The N-terminal methionine of ribonuclease VapC from Microbacterium is both the start of the chain and part of the site considered here, where nonpolar side chains from strands, a helix and loops lie alongside acidic residues. A helical minibinder of 76 residues is modelled against this site, and each variant is made from, and compared with, the running best. All structures and outcomes are computed, so each verdict reflects a predicted interface and not a measured affinity.

Target sequence: MIYLDTSAAAKALIDEDGSDPVRRLFADGTAFISSKLLAVELHAVADRRMISADAAQELLDRVALVALNDGILDEAVSMHSGLRTLDALHLATAVRLKDVVTGILTFDTELADAAARQDIRAVVA

Starting binder sequence: SEEPVSAREILRVVEAFARRFAGESPEFARFVRKVLAELVTTEDQERARAIVRLLRRAAAGEVSGREARREIERLL

Predicted structure:
Amino acid sequence: MIYLDTSAAAKALIDEDGSDPVRRLFADGTAFISSKLLAVELHAVADRRMISADAAQELLDRVALVALNDGILDEAVSMHSGLRTLDALHLATAVRLKDVVTGILTFDTELADAAARQDIRAVVA
Amino acid sequence: SEEPVSAREILRVVEAFARRFAGESPEFARFVRKVLAELVTTEDQERARAIVRLLRRAAAGEVSGREARREIERLL
Repeated sequence: MIYLDTSAAAKALIDEDGSDPVRRLFADGTAFISSKLLAVELHAVADRRMISADAAQELLDRVALVALNDGILDEAVSMHSGLRTLDALHLATAVRLKDVVTGILTFDTELADAAARQDIRAVVA
Repeated sequence: SEEPVSAREILRVVEAFARRFAGESPEFARFVRKVLAELVTTEDQERARAIVRLLRRAAAGEVSGREARREIERLL
């Protein structure tokens, strides 16, 4: 499965550079997995861009959303990734899922670099 | 105690269930994703084995997808 972060999910919601390749991956039935944190973040993106909550929810319904648990939170703290809190939580979730994750789709270069240090390759959209 | 459910077995059984039932409705597709998300993070191996057993039986045609969904939702 491909781990999806907020920057990549936002590309599918908004029409900007990089949106078409991400939308194509969704249309092709790519198996996406992410944190439940994505649900909060993508709805916040929709609110800021005056996009309907229904559009955000339709996209979220196509992603497997993993709950934050104590193990993920402890991983985020212990990794000392240097990432912002939300990105550190995404990285910790992806690391916890590396038995099922074959790559990460993100447009955030700091997150992509941190994932590479954990042997999670960045997917090129 | 019994062996932990491996990520490989989880992916295989969820894929088999999805191939048989997820195309029936958007609700089944969402259910498949919810079950996958639970199975890959849960530390409750007894519950995980019960869910995997139900998915396997449904994929084999031994129970209906609707019955399997109802039983699994009780375990979630």

In the starting model, binder helix 1 places A7 against target D99 and L11 against target V100. Helix 2 supplies R30, R33, L36, A37 and V40, which together meet target M1, L97 and much of the stretch from D61 to V66.

The first variant is A37M, at a helix 2 alanine that rests on target V66. Predicted affinity decreases. The model cannot place this binder with confidence, so the reason must be inferred: methionine may be too long for the space between the helix and the target strand.

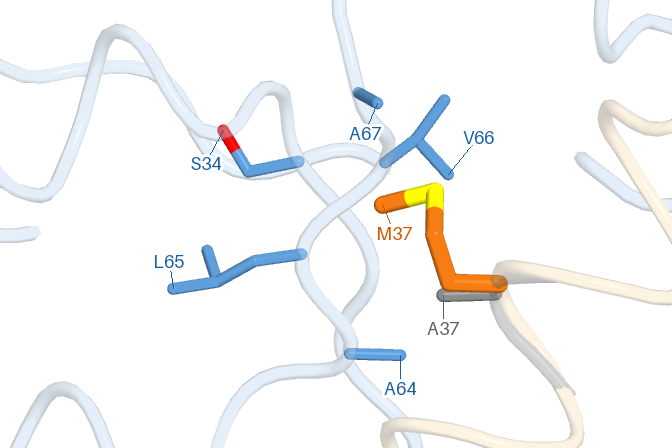
A37M is laid onto the earlier pose, with the old side chain in gray, the new one in orange, and target residues including A64, L65 and V66 in blue. Each close-up shows one of several predicted models, with close polar atoms joined by dashes; only those that persist from model to model count as bonds in the text.

R33W, L36Y and A37L come together in helix 2. Binder R33 hydrogen-bonds to the backbone of target D61 and lies along R62, V63 and A64, while L36 touches target M1 and A37 touches V66. The calculation disfavors the combination. No reliable pose emerges, and crowding or the loss of arginine's hydrogen bond could each be responsible.

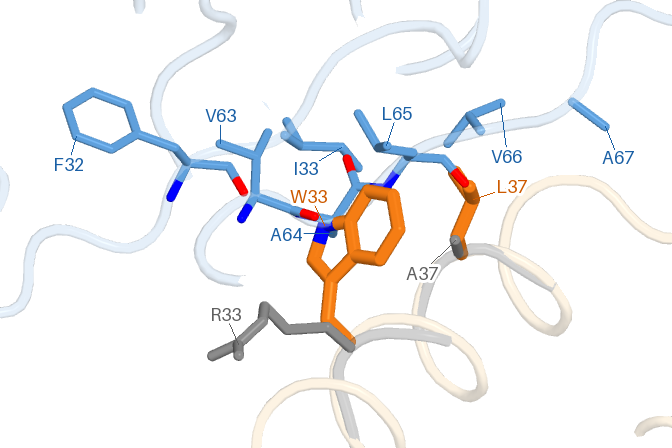
R33W and A37L are overlaid on the earlier pose beside target F32, I33 and V63 to A67.

R33G alone removes the side chain that spans target D61 to A64. By the model, this variant is less likely to bind. Its placement is uncertain, but glycine cannot supply arginine's contacts and may also loosen the helix.

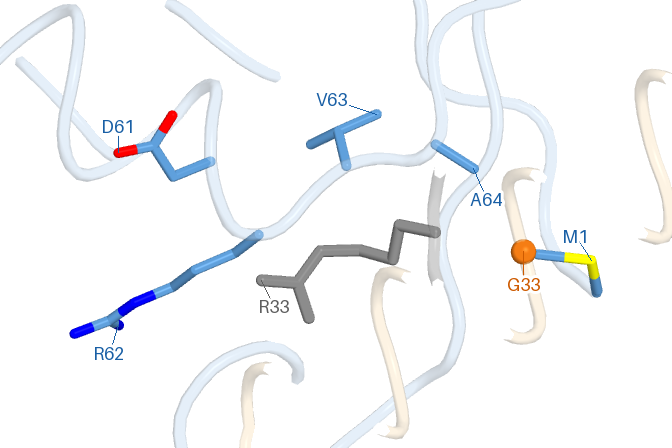
R33G is shown with target M1 and D61 to A64.

A37R puts a long, charged residue in place of the alanine against target V66. The result is a decrease in predicted affinity, with no dependable pose. As with methionine, a lack of room is the likely explanation.

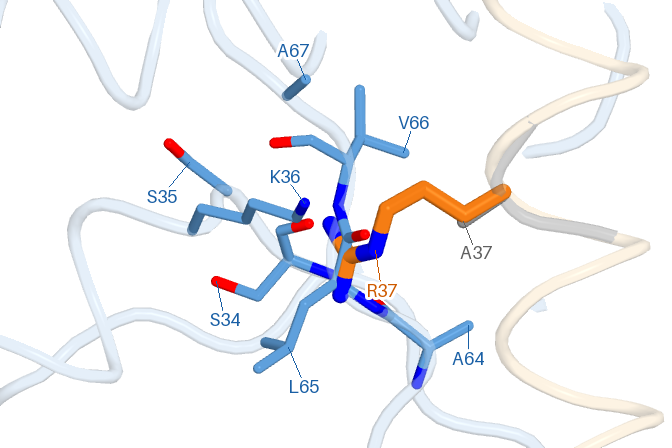
A37R is superposed on the earlier pose near target S34 to K36 and A64 to A67.

R33Y, L36D and A37I replace the residues that meet target D61 to A64, M1 and V66, respectively. This set is disfavored, and the starting design remains the running best. Without a trustworthy pose the causes cannot be separated, although a carboxylate beside methionine and a branched residue in alanine's place both seem poor matches.

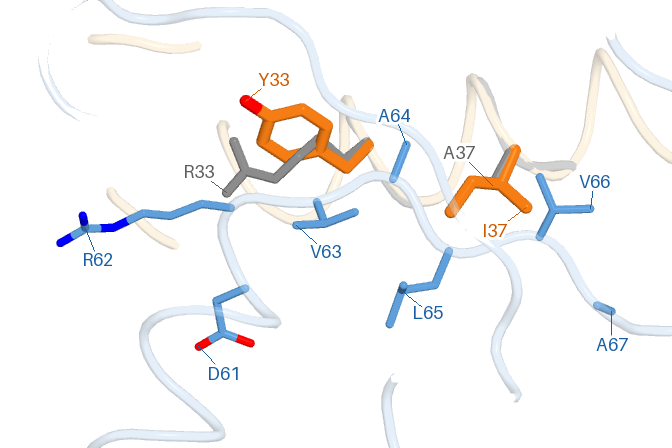
R33Y and A37I are laid onto the earlier pose along target D61 to A67.

T41L alters the loop just after helix 2, where threonine touches only target V66. Predicted affinity increases, and the mutation is carried forward. Leucine keeps V66 and also reaches target I72, R96 and L97, suggesting that a longer nonpolar side chain fills the space between the strand and the neighboring helices. Meanwhile, binder R8 takes over from A7 against target D99.

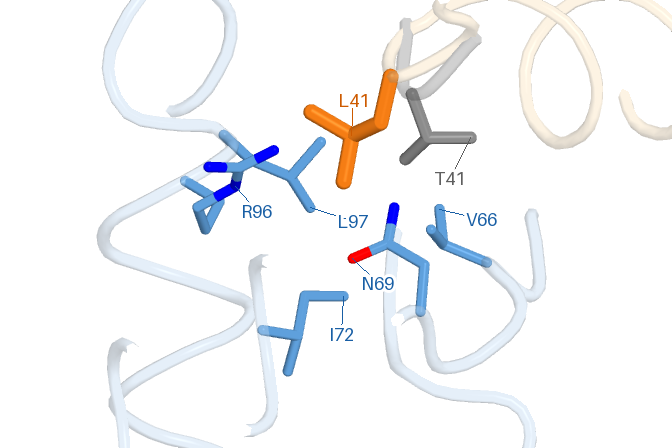
T41L appears among target V66, N69, I72, R96 and L97.

R30K and L36F change two helix 2 residues that lie against target D61 and M1, respectively. The calculation favors the pair, which becomes part of the running best. K30 adds a salt bridge to D61, and F36 touches target I33 and V100 as well as M1, although binder V40 loses a contact with V100. Charge pairing, broader nonpolar coverage or both may explain the gain.

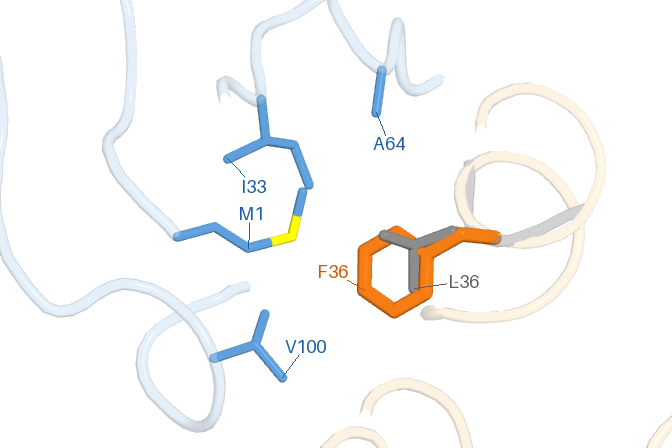
L36F is shown with target M1, I33, A64 and V100.

R33V substitutes a short, branched residue for the arginine bonded to the backbone of target D61. Predicted affinity decreases sharply, and the model finds no convincing placement. Valine, like glycine, lacks arginine's reach and its side-chain hydrogen-bond donors, which this position appears to need.

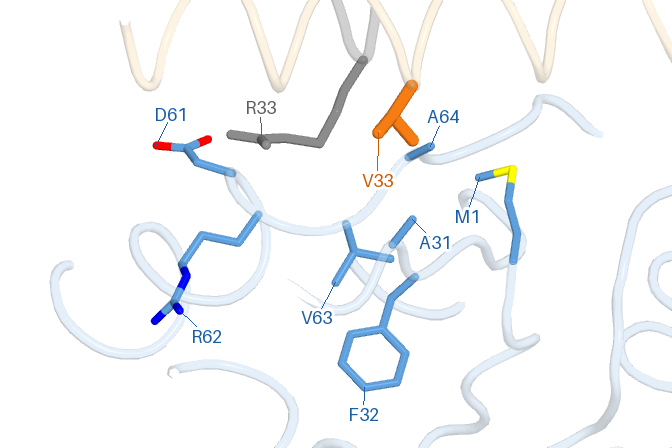
R33V is drawn near target M1, A31, F32 and D61 to A64.

S6T adds a methyl group to a binder loop residue that has no consistent contact with the target. Predicted affinity is essentially unchanged, and the mutation is not kept. Threonine also stays off the interface, which probably accounts for the result.

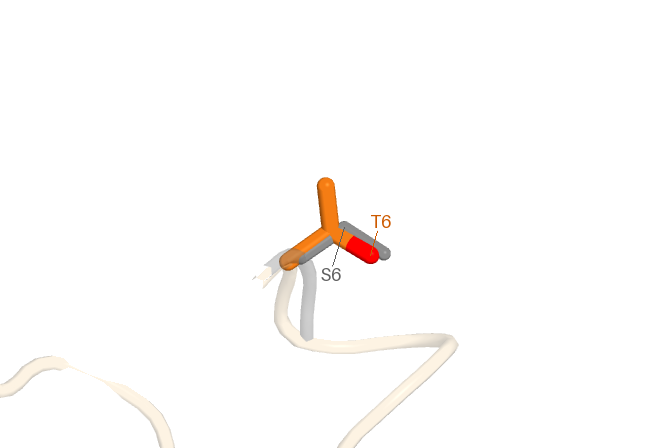
S6T is shown with no target residue close enough to draw.

A7Q lengthens a helix 1 residue that now only grazes target D99 and V100. The variant is more likely to bind, by the model, and becomes the running best. Glutamine hydrogen-bonds to the backbone of target R96 and D99 and rests against L97 and D99. Its amide apparently anchors helix 1 to main-chain groups that alanine cannot engage.

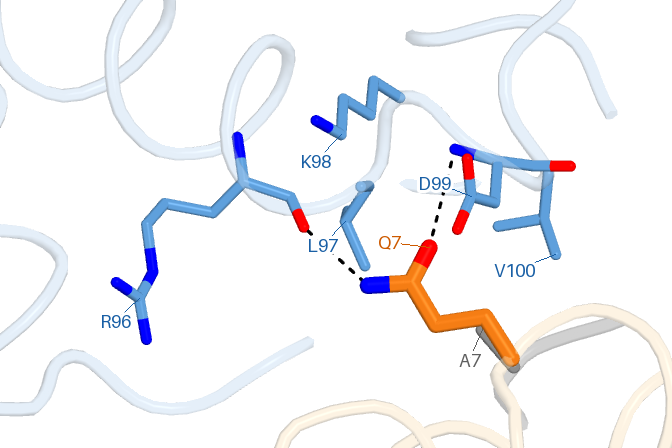
A7Q is shown beside target R96 to V100.

T42S, A48V and E73R fall in a binder loop, helix 3 and helix 4, at positions without persistent target contacts. Predicted affinity increases, and all three are carried forward. The new residues make no persistent contacts either, so the interface does not explain the gain, and no single mutation can be credited.

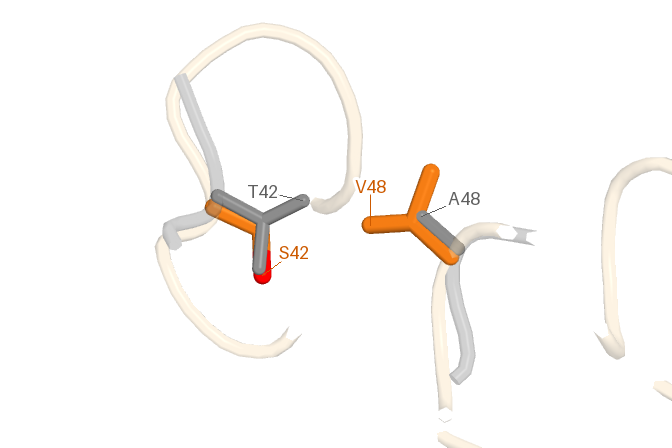
T42S and A48V appear with no target residue in drawing range.

E3P and S6T modify two loop residues near the binder's N-terminus, neither of which engages the target. The calculation shows no real preference, so the running best stands. Both replacements likewise remain off the interface.

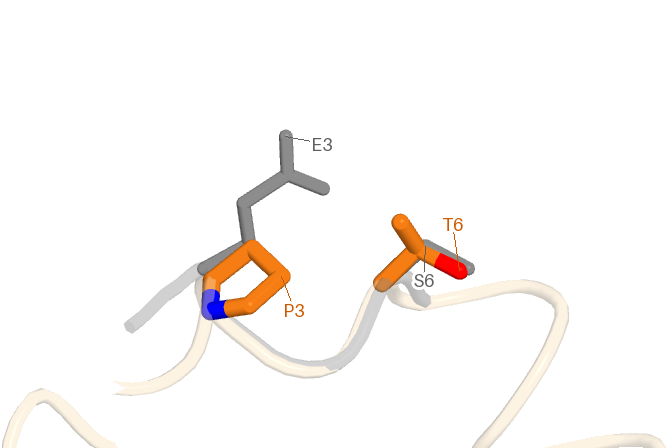
E3P and S6T are shown with no target residue near enough to include.

V40I and L41R affect the valine on target L97 and the leucine that spans V66, I72, R96 and L97. The calculation strongly disfavors this variant. I40 retains L97, but R41 trades I72, R96 and L97 for contact with target A67 and backbone hydrogen bonds involving A67, L68 and N69. Binder R8 also loses a hydrogen bond to the D99 backbone, and F36 loses V100. The new polar bonds seem a poor exchange for leucine's packing, although V40I may contribute.

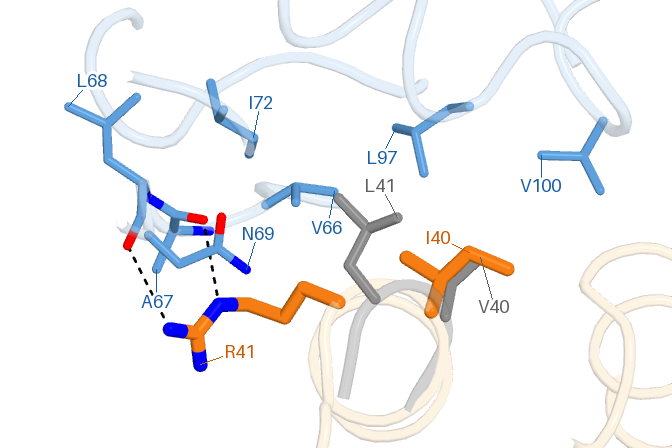
L41R and V40I are drawn with target V66 to N69, I72, L97 and V100.

K34E in helix 2 is combined with I51V and A58G in helix 3; none of the original residues holds a steady target contact. By the model, binding becomes much less likely. The pose shifts, with E34 touching target A64 and hydrogen-bonding to the L65 backbone, while K30 gains contacts with target L60, V63 and A64. Binder Q7 loses both backbone hydrogen bonds and its contact with L97, a loss that plausibly outweighs these additions.

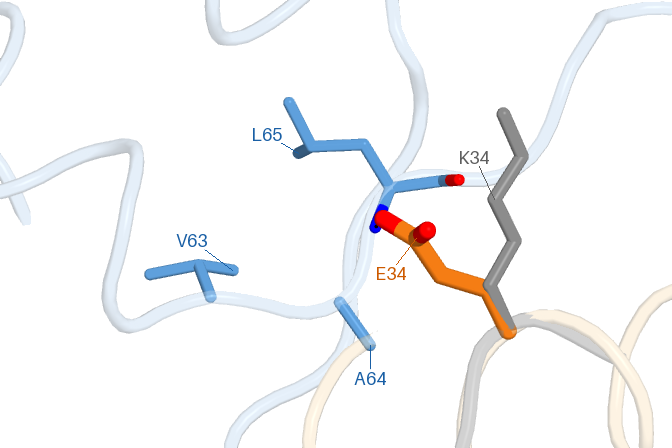
K34E is shown near target V63, A64 and L65, with the old binder laid onto the new pose.

A29G, S64T and E71R lie in binder helix 2, a loop and helix 4, all without lasting target contacts. Predicted affinity stays about level, and none is retained. The replacements form no lasting contacts of their own, consistent with tolerant positions.

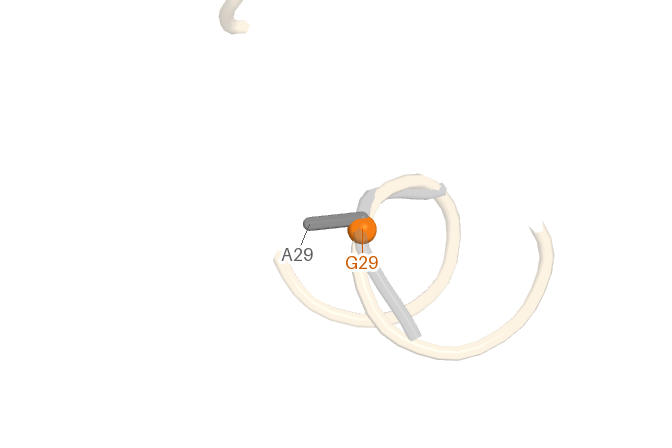
A29G appears with no target residue close enough to show.

I51V is next made alone, at its helix 3 position off the interface. The variant is about as likely to bind as the running best, by the model, and is not adopted. Valine gains no contact, and its neutrality points to K34E, A58G or their combination with it as the source of the earlier loss.

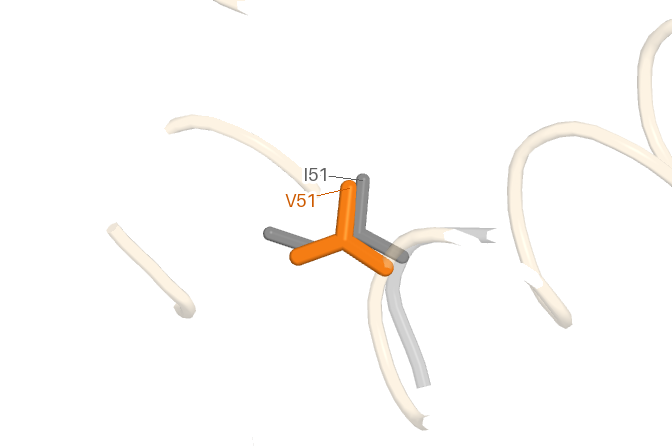
I51V is shown with no target residue within drawing distance.

Q7A removes the amide bonded to the backbone of target R96 and D99. Predicted affinity decreases greatly, and no pose is assigned with confidence. This supports an anchoring role for glutamine, though the contacts do not explain why alanine fares so poorly here when earlier designs accommodate it.

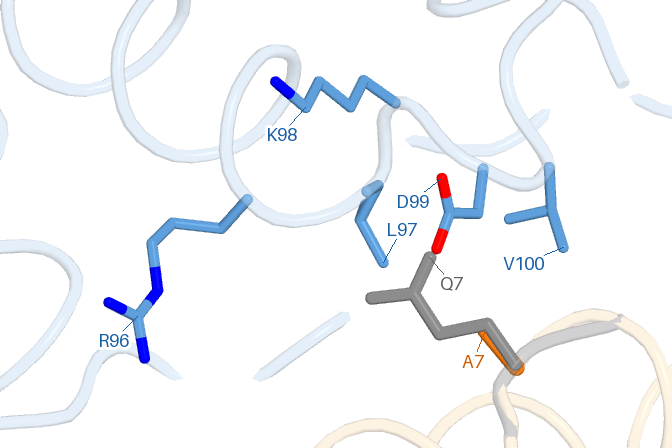
Q7A is overlaid on the earlier pose next to target R96 to V100.

E3P, A29G and K34E replace one loop residue and two helix 2 residues, none in steady contact with the target. The combination is heavily disfavored by the calculation. Again the pose shifts, E34 meets target A64 and the L65 backbone, and Q7 loses its hydrogen bonds. K34E is the likely cause, since both shifted variants share it and its companions here occur in neutral variants, but it is never tested alone.

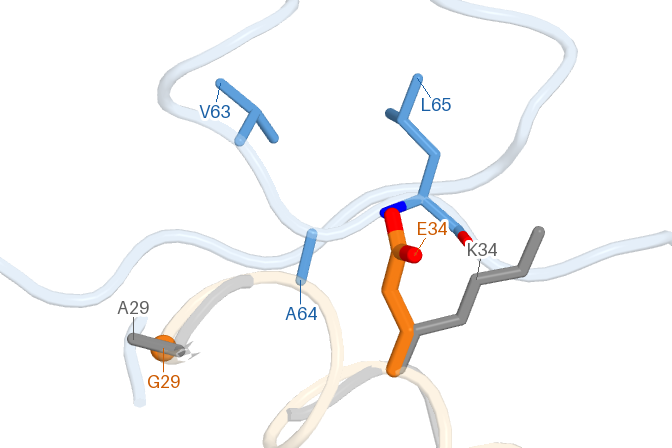
K34E and A29G are shown with target V63, A64 and L65, the old binder being laid onto the new pose.

The best design overall carries A7Q, R30K, L36F, T41L, T42S, A48V and E73R. Its interface is confidently modelled, and its predicted affinity is far above that of the starting design.

Final binder sequence: SEEPVSQREILRVVEAFARRFAGESPEFAKFVRKVFAELVLSEDQERVRAIVRLLRRAAAGEVSGREARREIRRLL

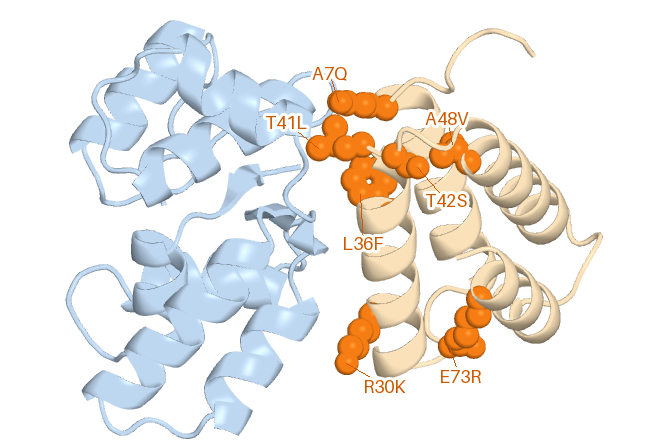
The whole final complex is shown with the target in pale blue, the binder in pale orange, and the side chains that differ from the start as orange spheres.

Against this target, the predictions favor a nonpolar center held between two polar anchors. In the center, binder L41 bridges target V66, I72, R96 and L97, and F36 covers target M1, I33 and V100, with support from binder L11 and V40. Position 37 is best left as a small alanine against the target strand. One anchor is the binder's Q7, joined by R8, hydrogen-bonding to the target backbone around R96 and D99. The other is the binder's R33 on the backbone of target D61, with K30 pairing with that residue's charge; K30 and F36 are supported only as a pair.

The predictions disfavor enlarging binder position 37 or shortening positions 7 and 33. With less certainty, they also argue against arginine at 41 and glutamate at 34, both of which form new hydrogen bonds in variants that give up established packing or anchoring contacts.